# A nanobody against a truncated hemoglobin

A histidine on one of the target's helices meets both the backbone and a side chain of the starting nanobody's CDR3 loop. The target is the group 1 truncated hemoglobin of an Oxalobacteraceae bacterium, and the binder is a 122-residue VHH. All structures and outcomes here are computed, so they are plausible predictions that no measurement has confirmed.

Target: MPSAIEQTIFDQYGGIPVVTEIVRDFYKRVMRRPNLRRYFLNVDVDHLIQHQIAFVSIAMGRMPHHYVGRNMRAAHQGRGITGASFNLMLELLSDTLNAHGFAENDVLQVLANVSTYKSQIVER

Starting nanobody: DVQLVESGGGSVQAGGSLRLSCAASGRDLFLLTIAWFRQAPGKEREFVVAIRIRDDSTSYADSVKGRFTISVDNAKDTVYLQMNSLKPEDTAVYYCAAEDLLLYGGPRYQYWGLGTQVTVSS

Backbone model:
């Protein structure tokens, strides 16, 4: 039997324009927390935003996430991100997605996808 | 890793046109910004144009605005540089380069092709 074409969360919620809004809101939430802001003090804001848009798009299913693990490690190596800080960033992402009207199951799926990169992001 | 292969270089008289191609492999173009740089003999490498694939955002050097156009064929994972109204000062080796958007703390362009020669005779 032919299967139905599966629509990704990325496509369901409007693609890049929506992801950009989410990422800008998420960035503001992260930067209001001094213990998170310190990880990014010497990073160009535009480059960080572009990274976040790419990463969230992948977490929303734009493409298979297993192709990006090495690059995630390279991007975060040396920043000293802790497990506690990673978990706080997940909470802020959850809050941001909820604020932008994502259904509960879709939020959980995005967070699960992001969590698969924890070992590439967390150093301590 | 991203591999970039340029083609389409050659010789042309001033006022003419050429189209360069940059075939990309190893990564979905969605994750990349693709740029063209050029280096003339005895000069430093200079930026020409870039396109961020996921939203088609472009940036052109002032010296080529209105004469050069960058475009993408996502089906072929290929970026094109249409060069019109060519001048002798456009003579250079043209390099395709890629920025991996998943990286944000290091050098902007991590991947480079071997280059293709463009020669514009007066």
């Amino acid at each position: 039997m032919p299967s139905a074409i599966e629509q990704t969360i990325f496509d369901q919620y409007g693609g890049i324009p929506v992801v950009t809004e989410i990422v800008r809101d998420f960035y503001k939430r992260v930067m209001r927390r001094p213990n998170l802001r310190r990880y990014f003090l010497n990073v160009d804001v535009d480059h960080l935003i572009q990274h976040q848009i790419a990463f969230v798009s992948i977490a929303m299913g734009r493409m298979p996430h297993h192709y990006v693990g090495r690059n995630m490690r390279a991007a975060h190596q040396g920043r000293g991100i802790t497990g506690a800080s990673f978990n706080l960033m997940l909470e802020l992402l959850s809050d941001t997605l909820n604020a932008h009207g994502f259904a509960e199951n879709d939020v959980l799926q995005v967070l699960a996808n992001v969590s698969t990169y924890k070992s590439q992001i967390v150093e301590r | 890793d991203v591999q970039l292969v340029e083609s389409g270089g050659g010789s042309v008289q001033a006022g003419g046109s050429l189209r360069l191609s940059c075939a990309a492999s190893g990564r979905d173009l969605f994750l990349l910004t693709i740029a063209w740089f050029r280096q003339a003999p005895g000069k430093e490498r200079e930026f020409v144009v870039a396109i961020r694939i996921r939203d088609d955002s472009t940036s052109y050097a002032d010296s080529v605005k209105g004469r050069f156009t960058i475009s993408v064929d996502n089906a072929k994972d290929t970026v094109y540089l249409q060069m019109n109204s060519l001048k002798p000062e456009d003579t250079a080796v043209y390099y395709c380069a890629a920025e991996d958007l998943l990286l944000y703390g290091g050098p902007r362009y991590q991947y480079w092709g071997l280059g293709t020669q463009v020669t514009v005779s007066s």

Numbering runs sequentially along each chain, not by an antibody scheme, and makes that histidine target His51. Residues belong to the nanobody unless marked as the target's. Each step is compared with the current lead, the best design so far.

## Contacts across the three loops

Q: Do Phe30→Tyr, Arg52→Tyr and Leu103→Tyr together make a stronger binder, a weaker one, or no difference?

A: A weaker binder is predicted. In the current lead, Phe30 of CDR1 rests against target Phe10, Ile16 and Met63, Arg52 of CDR2 hydrogen-bonds to target Gln50, and Leu103 of CDR3 covers target Ala74 and Ala75. The variant cannot be placed reliably, so the contacts do not reveal which tyrosine costs most.

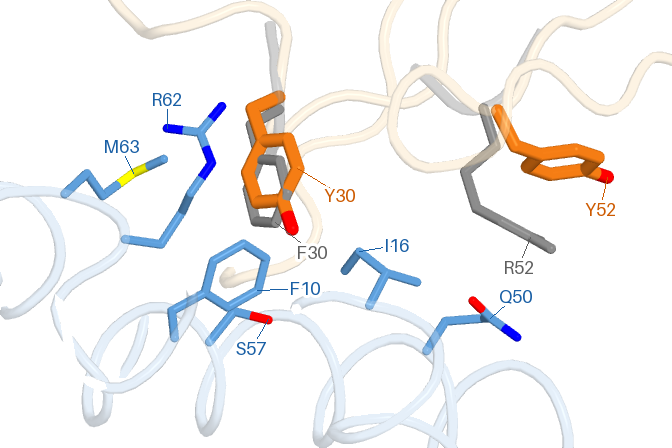
Phe30→Tyr and Arg52→Tyr are overlaid near target Phe10, Ile16 and Gln50, with old side chains gray, new ones orange and target residues blue. Here and below, any dashes link polar atoms that lie close in one sampled model; the discussion ignores those that don't recur across predictions.

Q: Would the Tyr104→Met variant bind better or worse than the current lead?

A: Worse, by prediction. Tyr104 of CDR3 occupies a pocket that includes target Phe40, Val43, Leu48 and His51, and it hydrogen-bonds to target His76 and Arg79. Methionine lacks the ring and hydroxyl, which may matter in this particular design, though its own position is uncertain.

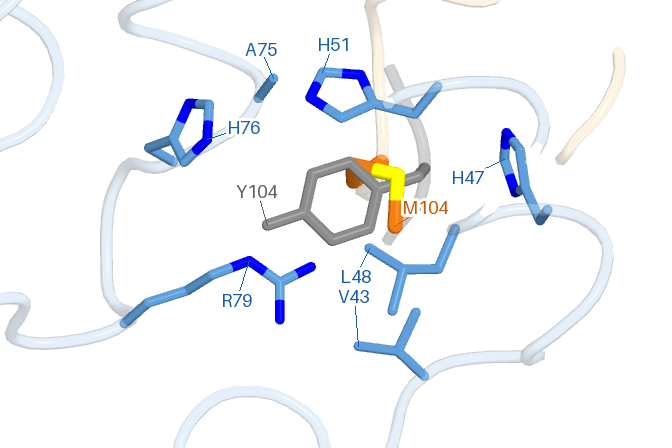
Tyr104→Met appears among target Val43, Leu48, His51, His76 and Arg79.

Q: Does combining Asp28→Trp, Arg52→Asn and Arg108→Val weaken the interaction?

A: Yes, the modelled interaction weakens. In the current lead, Asp28 of CDR1 touches target Met63, while Arg52 and CDR3's Arg108 hydrogen-bond to target Gln50 and His47, respectively. Asparagine may be too short and valine's side chain cannot hydrogen-bond, but no dependable structure confirms either explanation.

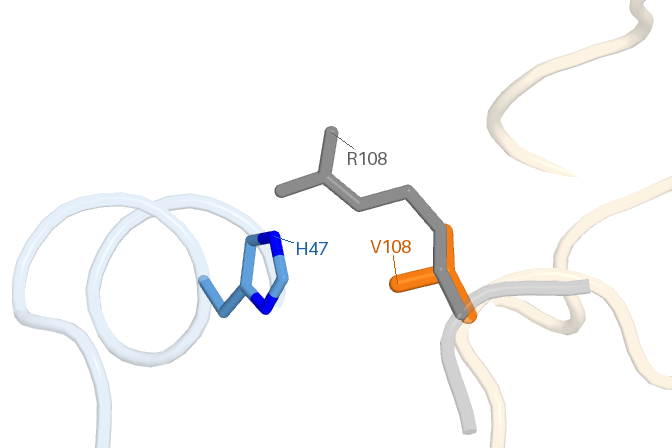
Arg108→Val is overlaid beside target His47.

Q: Is the variant with Leu31→Lys, Leu102→Ile and Leu103→Gly stronger, weaker or unchanged?

A: It is expected to bind more weakly. Leu31 of CDR1 lies against target Ile58 and Met63, and Leu102 of CDR3 against target Ala54, Ile58 and Val68. Adding charge at 31, moving the branch at 102 and removing the side chain at 103 could each spoil nonpolar packing. How the variant sits is unresolved.

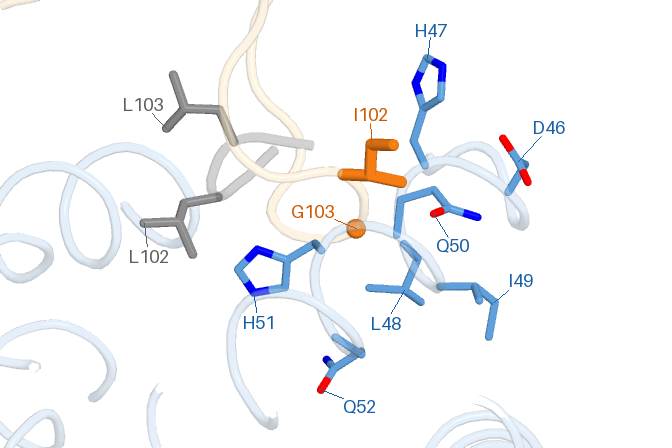
Leu102→Ile and Leu103→Gly are overlaid by the target stretch from Asp46 to Gln52.

## CDR2 and target Gln50

Q: Would the Arg52→Thr variant bind the target better or worse than the current lead?

A: Binding is computed to be worse. Arg52 both leans on target Gln50 and hydrogen-bonds to it. The variant has no trustworthy placement, but the much shorter threonine probably cannot span that gap.

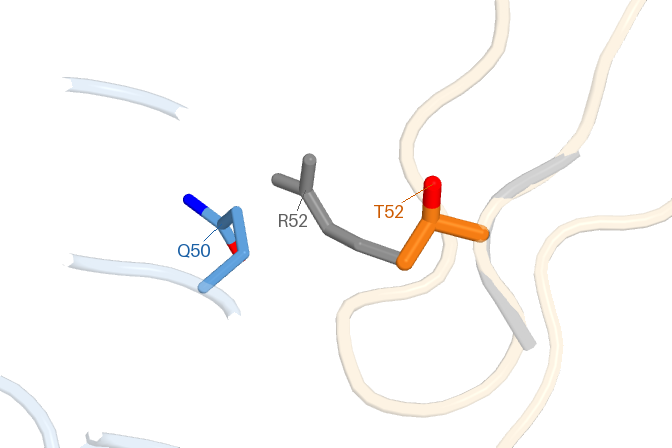
Arg52→Thr is overlaid next to target Gln50.

## The CDR3 leucines

Q: Does Leu103→Gln loosen the nanobody's hold?

A: Yes, the predicted hold is looser. Leu103 lies across target Asn71, Ala74 and Ala75. Alanine methyl groups offer an amide no hydrogen-bond partner, a plausible reason for the loss, although the glutamine's contacts are unknown.

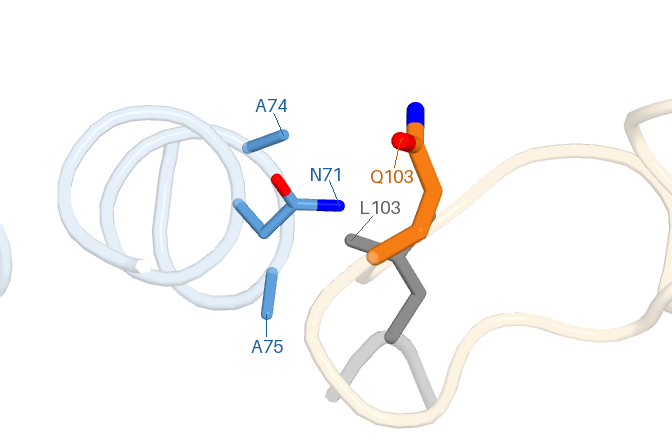
Leu103→Gln is overlaid against target Asn71, Ala74 and Ala75.

Q: Where does Leu102→Pro belong: stronger binder, weaker binder or no change?

A: Weaker binder, as modelled. Besides its side-chain packing, Leu102 makes a backbone hydrogen bond to target His51. Proline has less reach and constrains the backbone, so it may disturb both. No reliable bound arrangement emerges, and the starting design remains the current lead.

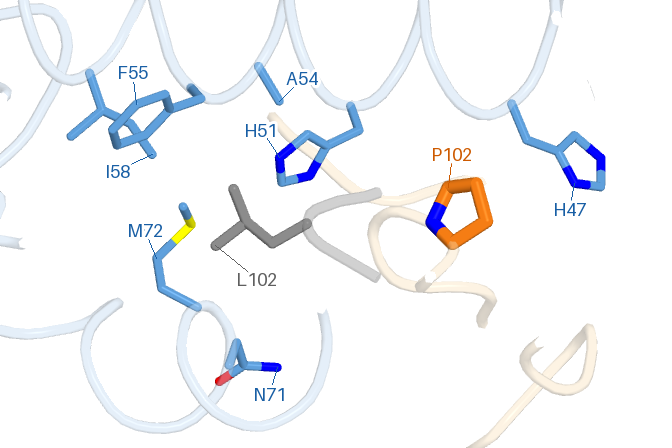
Leu102→Pro is overlaid near target His51, Ala54, Phe55 and Ile58.

## CDR2 and CDR3 along the target's His51 helix

Q: Would a variant with Arg54→Tyr, Asp56→Gly and Tyr104→Met bind better or worse?

A: Far better, by prediction, and all three substitutions pass into the current lead. In CDR2, Tyr54 gives up arginine's hydrogen bonds to target Gln50 but stays against target Ile16 and Ile53, nonpolar neighbours that may prefer a ring to a charge. Position 56 makes no lasting contact before or after. Met104 loses tyrosine's hydrogen bonds while still touching target Val43, Leu48 and His51.

Elsewhere, Asp28 gains a salt bridge to target Arg62, and Arg27 loses its hydrogen bond to target Asn71. Since Tyr104→Met alone is unfavorable, the gain probably depends on one or both CDR2 substitutions, but their shares cannot be separated.

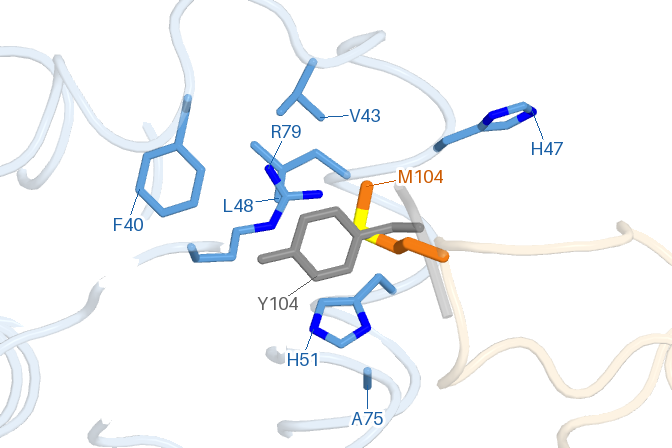
Tyr104→Met is shown with target Phe40, Val43, Leu48 and His51.

Q: Do Tyr54→Met, Leu101→Pro and Leu103→Tyr weaken the interaction?

A: Yes, the computed interaction is much weaker. Met54 keeps target Ile16 but loses target Ile53, and Tyr103 leaves target Ala74 and Ala75 for target Asn71. In CDR3, Pro101 retains target Gln50 and adds target Ala54 and a backbone hydrogen bond to target His51. The lost nonpolar packing may outweigh these additions.

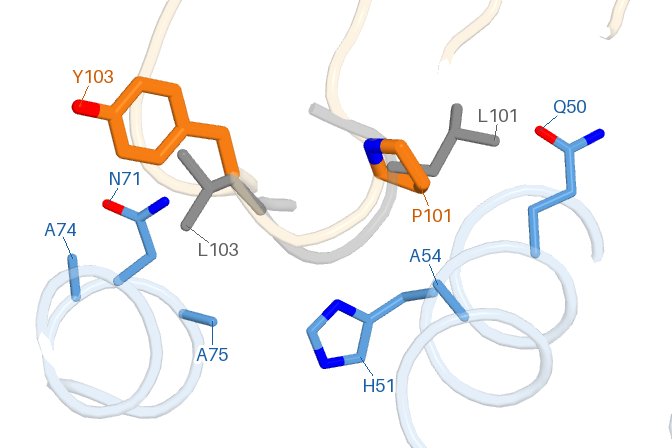
Leu101→Pro and Leu103→Tyr appear with target Gln50, His51, Asn71, Ala74 and Ala75.

## CDR1 and the surface around target Arg62

Q: Do Arg27→Leu, Asp28→Tyr and Phe30→Glu give a stronger, weaker or unchanged binder?

A: A far weaker one is predicted, with no convincing placement on the target. In the current lead, Arg27 rests on target Tyr67, Asp28 pairs with target Arg62, and Phe30 meets target Phe10 and Ile16. Tyrosine cannot keep the salt bridge, and glutamate would bring charge to a hydrophobic patch. Either could contribute.

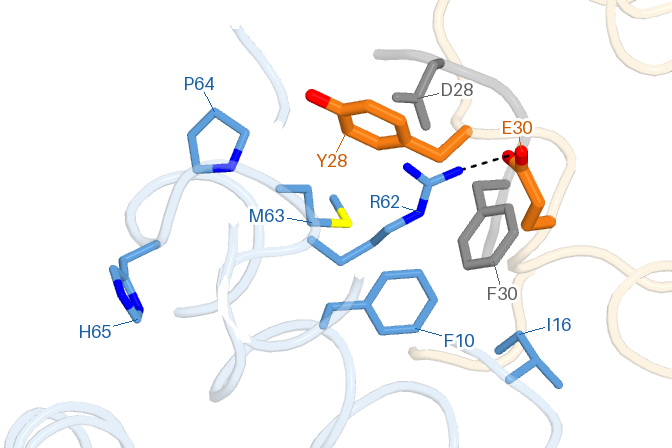
Asp28→Tyr and Phe30→Glu are drawn near target Phe10, Ile16, Arg62 and Met63.

Q: Would the Arg27→Phe variant bind better or worse than the current lead?

A: Neither; predicted binding is about the same, and Arg27 stays. Phenylalanine lies against target Tyr67 as arginine does, and Phe30 picks up target Ser57. The charge at 27 seems dispensable.

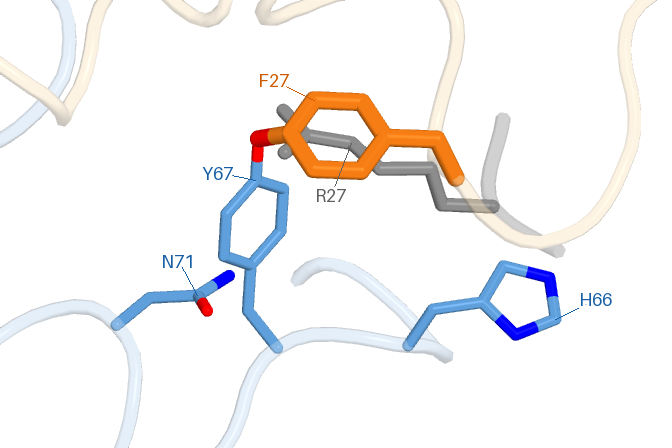
Arg27→Phe is overlaid near target His66, Tyr67 and Asn71.

Q: Does the combination of Phe30→Tyr, Leu31→Thr and Leu103→Asp weaken binding?

A: Yes, modelled binding falls sharply. Tyr30 hydrogen-bonds to target Ser57 but leaves target Phe10 and Ile16. Thr31 touches target Met63 in place of target Ala54, Ile58 and Pro64, while Asp103 trades target Ala74 and Ala75 for a hydrogen bond to target Asn71. The Asp28 salt bridge also disappears. The new polar contacts apparently do not repay these losses.

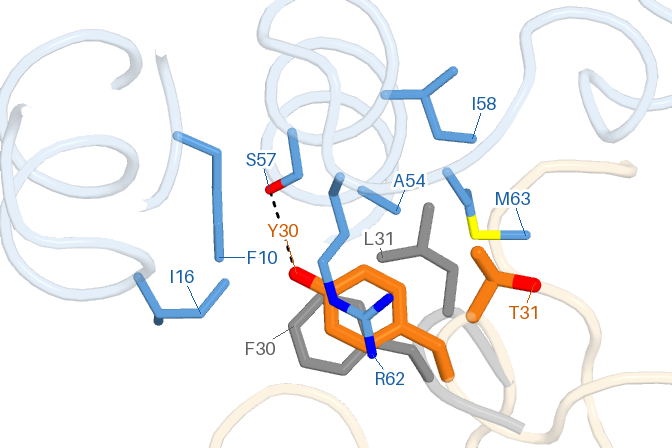
Phe30→Tyr and Leu31→Thr appear among target Phe10, Ile16, Ser57, Ile58 and Met63.

Q: Does Arg27→Ile count as stronger, weaker or no change?

A: Essentially no change is expected, so Arg27 again stays. Isoleucine only grazes target Tyr67, while Phe30 gains target Ser57 and Leu31 loses target Ala54. This suggests that close packing at 27 contributes little.

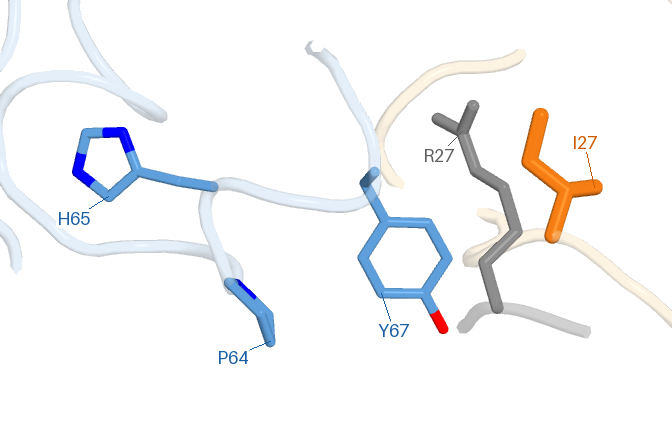
Arg27→Ile is shown beside target Pro64, His65 and Tyr67.

## The middle of CDR3

Q: Would a variant with Asp100→Pro, Leu102→Gly and Leu103→Ile bind the target better or worse than the current lead?

A: Far worse, the prediction says. In the current lead, Asp100 merely brushes the target and Leu103 covers target Ala74 and Ala75, whereas Leu102 nestles among target His51, Ala54, Phe55, Ile58, Tyr67 and Met72. Emptying that space with glycine is a likely cause, but the substitutions come together and the variant's placement is unclear.

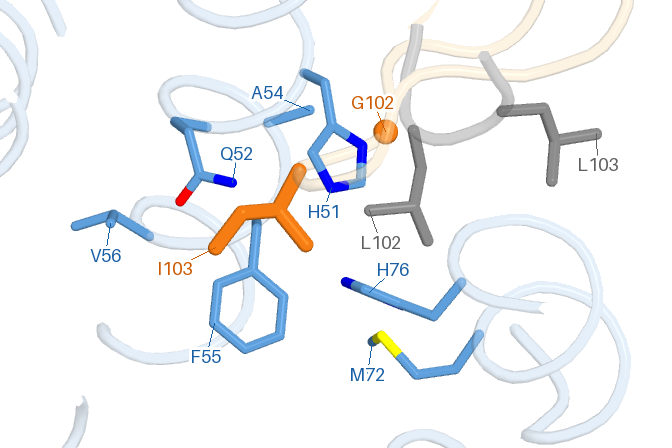
Leu102→Gly and Leu103→Ile are overlaid near target His51, Phe55, Met72 and His76.

Q: Does Leu101→Ile weaken the interaction?

A: No, the predicted interaction tightens, and Ile101 joins the current lead. It keeps leucine's contact with target Gln50 and adds target Ala54, perhaps because branching nearer the backbone fits this helix better. Other contacts shift too: Asp28 gains target Met63 and Tyr67, Phe30 gains target Ser57, Leu31 loses target Ala54 and Pro64, and Leu102 loses target Tyr67. The benefit may therefore be partly indirect.

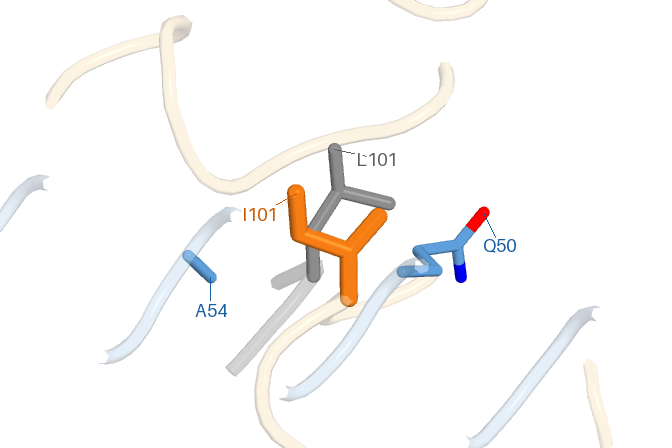
Leu101→Ile is drawn with target Gln50 and Ala54.

## The middle of CDR1

Q: Is the binder with Asp28→Tyr, Phe30→Glu and Leu31→Phe stronger, weaker or unchanged?

A: It is computed to be far weaker. Tyr28 still touches target Arg62, but the salt bridge passes to Glu30, which loses phenylalanine's hydrophobic contacts. Phe31 spreads beyond target Met63 to reach target Ile16 and Ala54. The nanobody shifts, and Glu99, Asp100 and the Leu102 backbone lose their hydrogen bonds to target Gln50, Asn71 and His51, respectively. Remodelling CDR1 seems to pull CDR3 out of position.

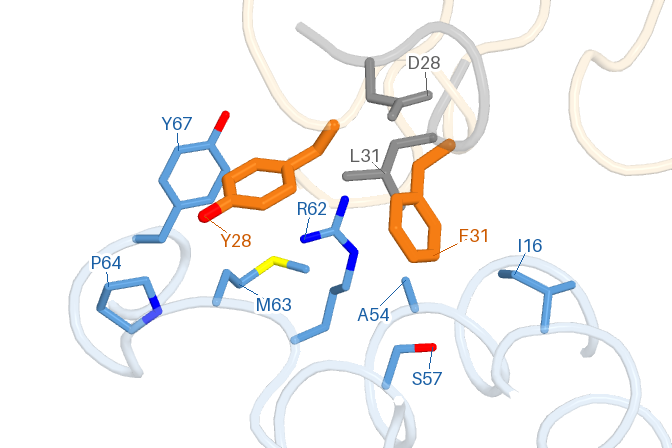
Asp28→Tyr and Leu31→Phe are overlaid near target Ile16, Ala54, Arg62, Met63 and Tyr67.

## The whole interface

The best design carries Arg54→Tyr, Asp56→Gly, Leu101→Ile and Tyr104→Met. It is predicted to bind far better than the start, with moderate confidence in the modelled interface.

Final nanobody: DVQLVESGGGSVQAGGSLRLSCAASGRDLFLLTIAWFRQAPGKEREFVVAIRIYDGSTSYADSVKGRFTISVDNAKDTVYLQMNSLKPEDTAVYYCAAEDILLMGGPRYQYWGLGTQVTVSS

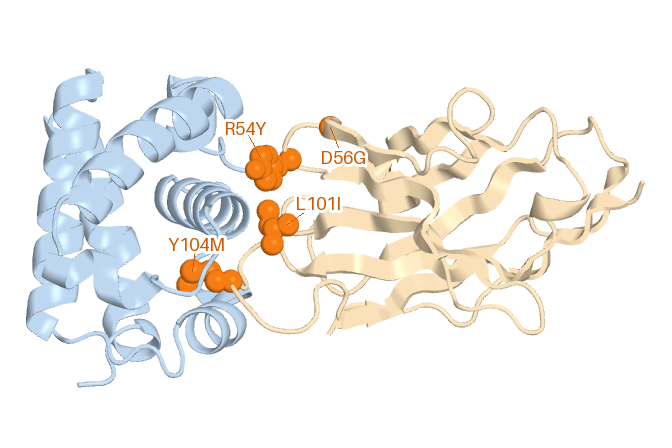
The final complex shows the target in pale blue and the nanobody in pale orange, with substituted side chains as orange spheres.

The predictions favor a hydrophobic run in CDR3. Ile101 sits on target Gln50 and Ala54, Leu103 covers target Ala74 and Ala75, and Leu102 meets target Phe55 and Met72 while its backbone bonds to target His51. Met104 reaches target Phe40 and Val43, but it is supported only in company with Gly56 and Tyr54, whose ring lies against target Ile16 and Ile53.

Around this core, they favor keeping Phe30 on target Phe10 and Ile16, a nonpolar Leu31, an acidic Asp28 opposite target Arg62, and the long Arg52 beside target Gln50. Position 27 tolerates arginine, phenylalanine or isoleucine.

They argue against shortening residue 52, placing proline at 102 or making 103 polar. Combined substitutions also caution, less directly, against glycine at 102, large aromatics at 28 and polar groups at 30 or 31, especially where a new polar contact comes at the price of hydrophobic packing.